# Editing an antibody Fv against an EthD domain-containing protein

The target was an EthD domain-containing protein: MDSNEQPSRLLAYTIYVYRKPDMDEQSHHHHLEYVNSPIITVLLKKYGAVSYSVTHNDSTSKAAFKRLFPDAPETMMLDYDSVISMIVPNIECIEKMREDPDFMNKFIPDHFNFADMSRSKCSVGWVENYNFLKGT

The starting Fv, numbered sequentially along each chain, was: VH: EVQLVQSGAEVKKPGASVKVSCKASGYGFPDTQFHWVRQAPGQGLEWIGGIIPGDGNTFYRRKFQGRVTMTADTSTSTVYMELSSLRSEDTAVYYCARNLKGRFALAYWGQGTLVTVSS VL: DVQVTQSPSSLSASVGDRVTITCRSSESAKFLFYGDLLSWYLHKPGKAPQLLIYEASKRASGVPDRFSGSGSGTDFTLTISSLQPEDFATYYCQQVVGMHTTFGQGTKVEIK

No experiment stands behind the structures or binding outcomes described here; both are predictions.

## Trial 1: L:V97Y and L:M99L

I'd call L:V97Y with L:M99L, both in the light chain's CDR-L3, a predicted winner for binding over the starting design. Neither position changed partners: the tyrosine lay against target F112 as the valine had, and the leucine took over the methionine's contact with target P109. In the heavy chain, H:N99 also came against target M104. An aromatic ring might have covered F112 better, or leucine might have fitted the proline more snugly, but the two could not be separated. The pair became the baseline.

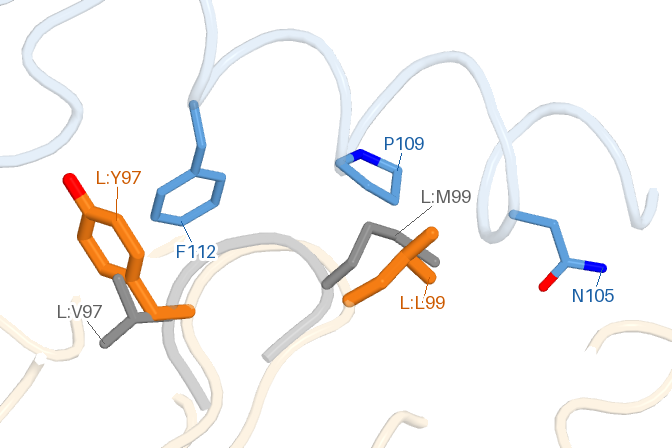
L:V97Y and L:M99L beside target N105, P109 and F112, with old side chains gray, new ones orange and target residues blue. Here and below, any dashes link polar atoms that lie close in one sampled model; the discussion ignores those that don't recur across predictions.

## Trial 2: L:Y97M and L:L99I

L:Y97M with L:L99I seemed to diminish predicted affinity. Methionine still met target F112 and isoleucine still met target P109, so the contacts alone did not explain the drop. Both replacements were hydrophobic, which made me suspect a finer matter of shape. The baseline stood.

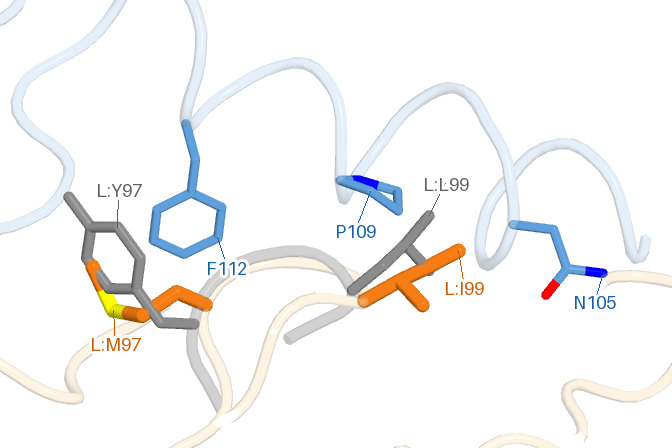
L:Y97M and L:L99I with target N105, P109 and F112.

## Trial 3: H:R103M and L:F33W

Following H:R103M in CDR-H3 and L:F33W in CDR-L1, the Fv was expected to bind about as tightly as the baseline. Methionine removed a positive charge from beside target R98 but only grazed target M104. Tryptophan kept the phenylalanine's contacts with target Y13, I15, F103 and I108 and its backbone hydrogen bond to R98. It also reached target M86, M97 and F107 and hydrogen-bonded to H111.

Against that, H:D55 lost its salt bridge to target K106, and L:L32 came away from target I15 and C122. Gains and losses may have cancelled, and neither edit was kept.

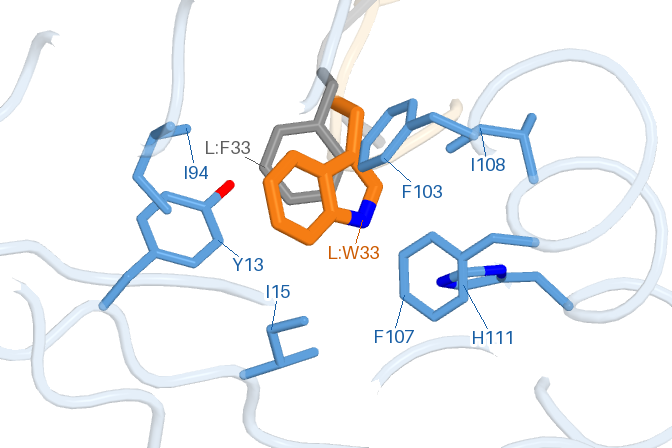
L:F33W among target Y13, I15, F103, F107, I108 and H111.

## Trial 4: H:G102N and L:Y34F

I'd call H:G102N with L:Y34F neutral for predicted binding. In CDR-H3, the glycine had only brushed target M104, whereas asparagine hydrogen-bonded to target E99. In CDR-L1, the ring shed its hydroxyl and extended its contact from target I108 to F103 and M104 as well. However, L:F33 lost its backbone hydrogen bond to target R98, perhaps offsetting those additions. The baseline was unchanged.

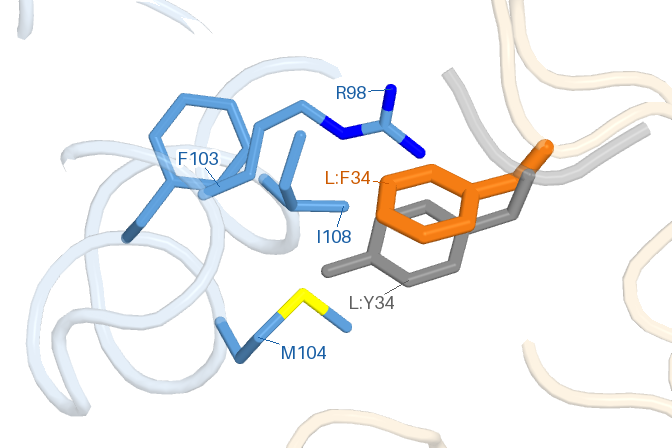
L:Y34F beside target R98, F103, M104 and I108.

## Trial 5: L:F33W

L:F33W on its own seemed to enhance predicted affinity. The indole gave up target Y13, retained I15, F103, I108 and the backbone hydrogen bond to R98, and added packing against M86, R98 and F107. I inferred that the larger ring filled this mostly hydrophobic patch more completely.

The salt bridge from H:D55 to target K106 disappeared here too, so its loss did not preclude a gain. Since trial 3 had the same baseline, H:R103M had probably cancelled the tryptophan's benefit there. L:F33W joined the baseline.

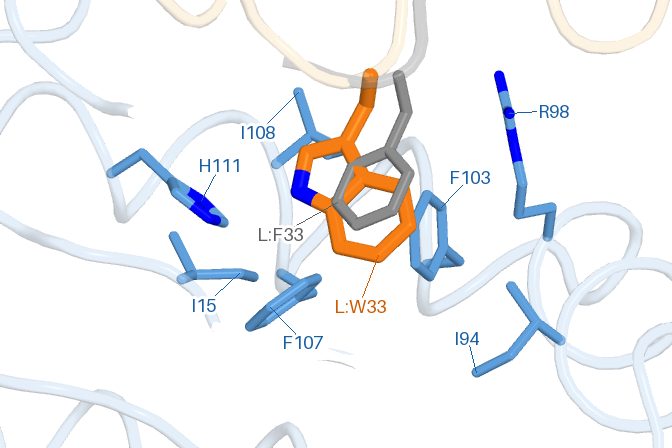
L:F33W among target I15, R98, F103, F107 and I108.

## Trial 6: L:W33M and L:L99D

Following L:W33M and L:L99D, the Fv was predicted to bind far less tightly than the baseline. Methionine reached only target Y13 and F103, forfeiting the indole's broad footprint and the backbone hydrogen bond to R98. Aspartate scarcely reached target P109, where leucine had rested. L:S28 gained a contact with target S118, but both edits stripped away nonpolar packing, and either could have driven the loss. Both were discarded.

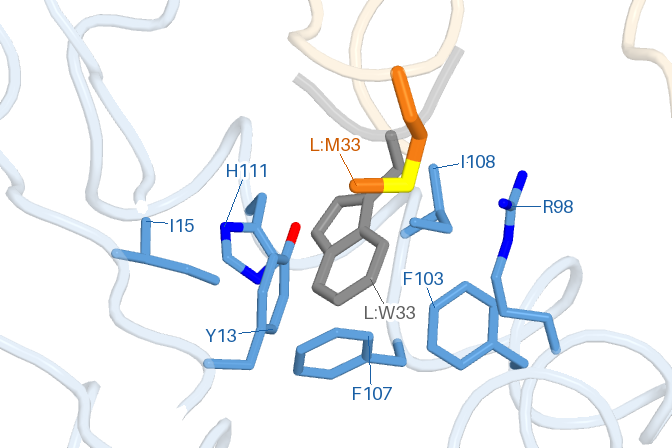
L:W33M with target Y13, I15, R98, F103, F107 and I108.

## Trial 7: H:T32E and L:F31G

I'd call H:T32E with L:F31G a winner for modelled binding. In CDR-H1, neither threonine nor glutamate engaged the target consistently. In CDR-L1, the phenylalanine had lain against target I108, H111, F112 and M117, while glycine merely skimmed I108 and M117. Elsewhere, L:S28 gained target S118 and L:W33 gained target Y13, as H:N99 lost target M104 and L:L32 lost target C122.

These contacts did not readily explain an improvement. Glycine may have let the loop settle around the tryptophan, or glutamate may have acted electrostatically from a distance. Both edits entered the baseline.

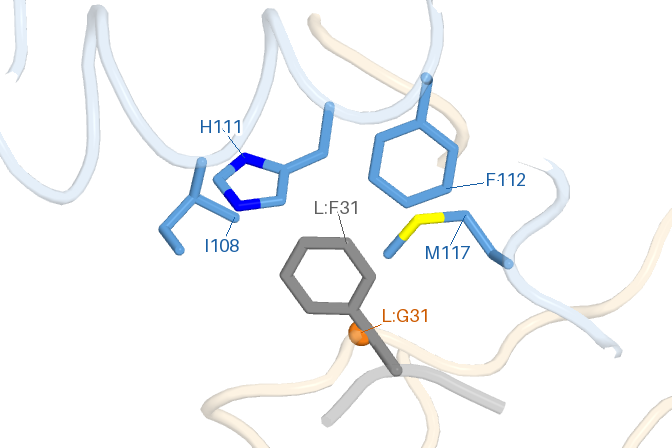
L:F31G beside target I108, H111, F112 and M117.

## Trial 8: L:L32I and L:Y97F

L:L32I with L:Y97F seemed to leave computed affinity intact. The CDR-L1 leucine had touched target M117 and K121; isoleucine kept K121 and traded M117 for S120 and C122. Phenylalanine met target F112 just as tyrosine had, suggesting that the hydroxyl mattered little there. Neither of these conservative edits was carried forward.

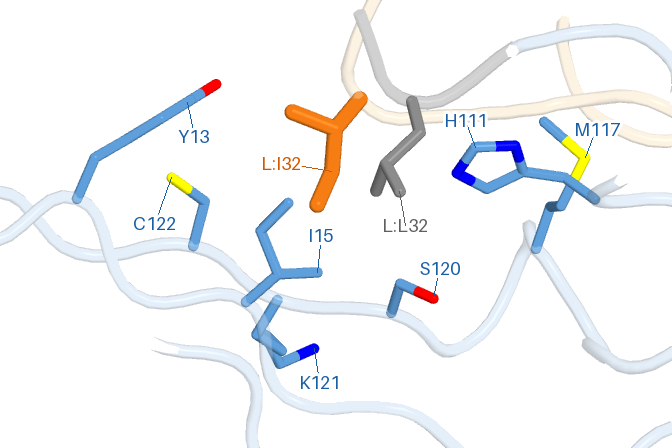
L:L32I near target M117, S120, K121 and C122.

## Trial 9: L:Y34M

Following L:Y34M, the Fv was expected to bind about as tightly as the baseline. Tyrosine had rested against target F103 and I108, whereas methionine made only glancing contact with target R98. Because this edit stood alone, it suggested that the ring contributed little on balance, despite its hydrophobic partners. The baseline kept tyrosine.

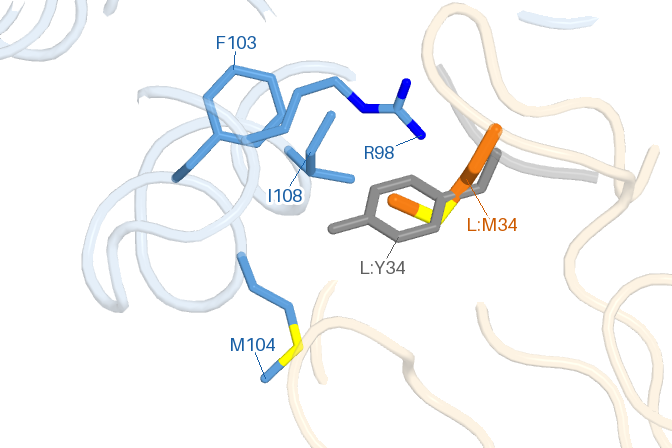
L:Y34M with target R98, F103, M104 and I108.

## Trial 10: L:Y34N and L:L99E

I'd call L:Y34N with L:L99E neutral for predicted binding. Asparagine replaced the ring's packing against target F103 and I108 with faint contacts to R98 and I108, again implying a tolerant position. Glutamate held leucine's contact with target P109, perhaps through the extra methylene that aspartate lacked in trial 6. A negative charge was therefore not necessarily harmful here. The baseline stayed as it was.

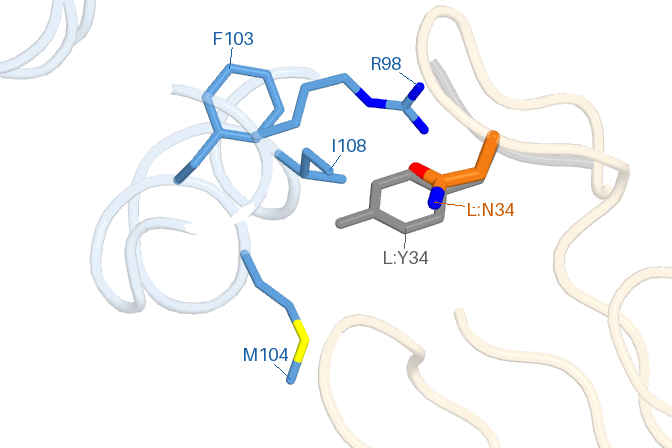
L:Y34N beside target R98, F103, M104 and I108.

## Trial 11: L:G31F and L:G98W

L:G31F with L:G98W seemed to diminish predicted affinity sharply. Both glycines had lain only lightly against the target. The restored CDR-L1 phenylalanine covered target I108, F112 and M117, and the CDR-L3 tryptophan also pressed against F112. L:Y97 lost that same residue as L:L99 gained it. Meanwhile, L:S28 left target S118, L:L32 reached target C122 and L:W33 reached target I94.

My reading was that the added rings crowded the space around target F112, or that one of the loops needed glycine's backbone freedom. Neither edit could be blamed alone, and both were dropped.

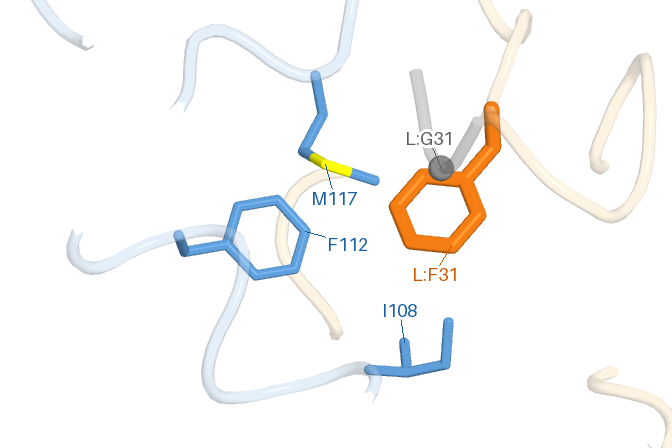
L:G31F with target I108, F112 and M117.

## Trial 12: L:W33F and L:Y97E

Following L:W33F and L:Y97E, the Fv was predicted to bind roughly as tightly as the baseline. Phenylalanine kept target I15, F103 and I108 and lost Y13, M86 and F107, but picked up C122 and a backbone hydrogen bond to R98. Glutamate, like tyrosine, lay against target F112.

Trial 5 would have suggested a cost for the smaller ring. Its new contacts might have compensated in a loop that now carried L:G31, or the glutamate might have helped. The baseline was retained.

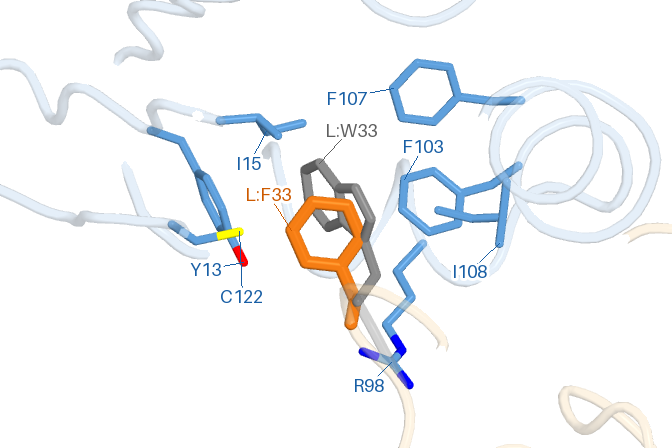
L:W33F among target Y13, I15, R98, F103, F107, I108 and C122.

## Trial 13: L:S28L and L:L32E

I'd call L:S28L with L:L32E, both in CDR-L1, a loser for modelled binding. The new leucine kept serine's contact with target S118. Glutamate stayed against target M117, left K121 and hydrogen-bonded to H111. Nearby, L:K30 reached target M117 and L:W33 hydrogen-bonded to target Y13. Partly desolvating a carboxylate may have cost more than those bonds returned, though L:S28L could also have been responsible. Neither edit was kept.

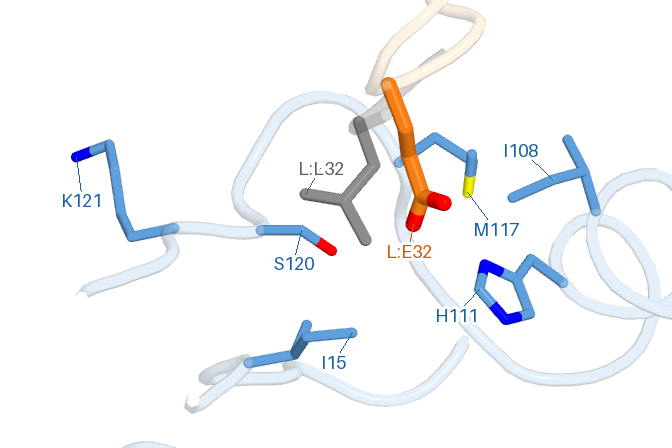
L:L32E near target H111, M117, S120 and K121.

## Trial 14: L:L37V

L:L37V, in CDR-L1, seemed to diminish predicted affinity. Leucine had reached target F112, whereas valine, one carbon shorter, made no lasting contact with the target. With no accompanying edit, the loss of that hydrophobic contact was the simplest explanation. Leucine stayed in the baseline.

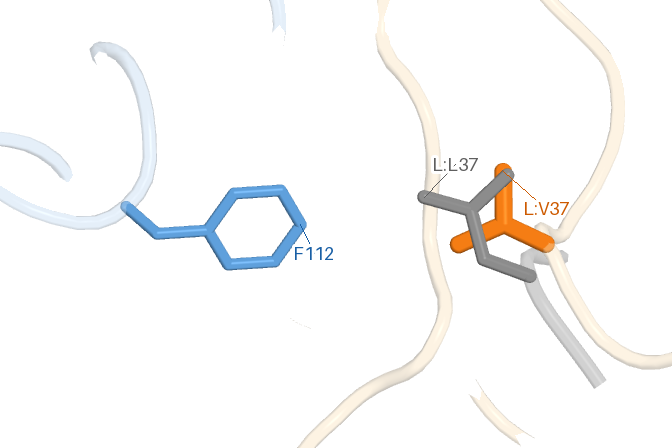
L:L37V beside target F112.

## The best design and what the predictions favored

The best design was the baseline set in trial 7, carrying H:T32E, L:F31G, L:F33W, L:V97Y and L:M99L: VH: EVQLVQSGAEVKKPGASVKVSCKASGYGFPDEQFHWVRQAPGQGLEWIGGIIPGDGNTFYRRKFQGRVTMTADTSTSTVYMELSSLRSEDTAVYYCARNLKGRFALAYWGQGTLVTVSS VL: DVQVTQSPSSLSASVGDRVTITCRSSESAKGLWYGDLLSWYLHKPGKAPQLLIYEASKRASGVPDRFSGSGSGTDFTLTISSLQPEDFATYYCQQVYGLHTTFGQGTKVEIK

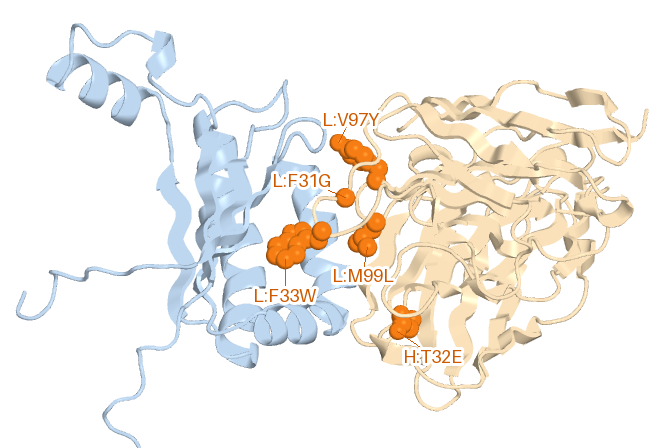
The whole final complex, with the target pale blue, the binder pale orange and side chains that differ from the start as orange spheres.

This Fv was predicted to bind far better than the start, and its interface was modelled with confidence. On the heavy-chain side, H:Q33 and H:D31 hydrogen-bonded to target N105, the latter by a backbone bond, with H:I52 alongside. H:F104 covered target M104 and I108, and H:D55 formed a salt bridge with target K106. None of those binder positions was varied, so their preferences remained untested.

On the light-chain side, the predictions favored an aromatic residue at L:33 against target I15, F103 and I108. Tryptophan beat phenylalanine when compared directly, though phenylalanine held level in a later pair. They also favored leucine's reach from L:37 to target F112, an aliphatic residue at L:32 near target K121, and a side chain at L:99 that fitted against target P109, such as leucine or apparently glutamate. L:34 was permissive, and tyrosine, phenylalanine and glutamate at L:97 all appeared in comparable designs.

The predictions argued against shortening L:L37 and, on the weaker evidence of paired edits, against methionine at L:33 with aspartate at L:99, methionine at L:97 with isoleucine at L:99, and glutamate at L:32 with leucine at L:28. They also favored keeping glycine at L:31 and L:98 over adding large rings at both: aromatic bulk helped beside target F103, but piling it around target F112 did not.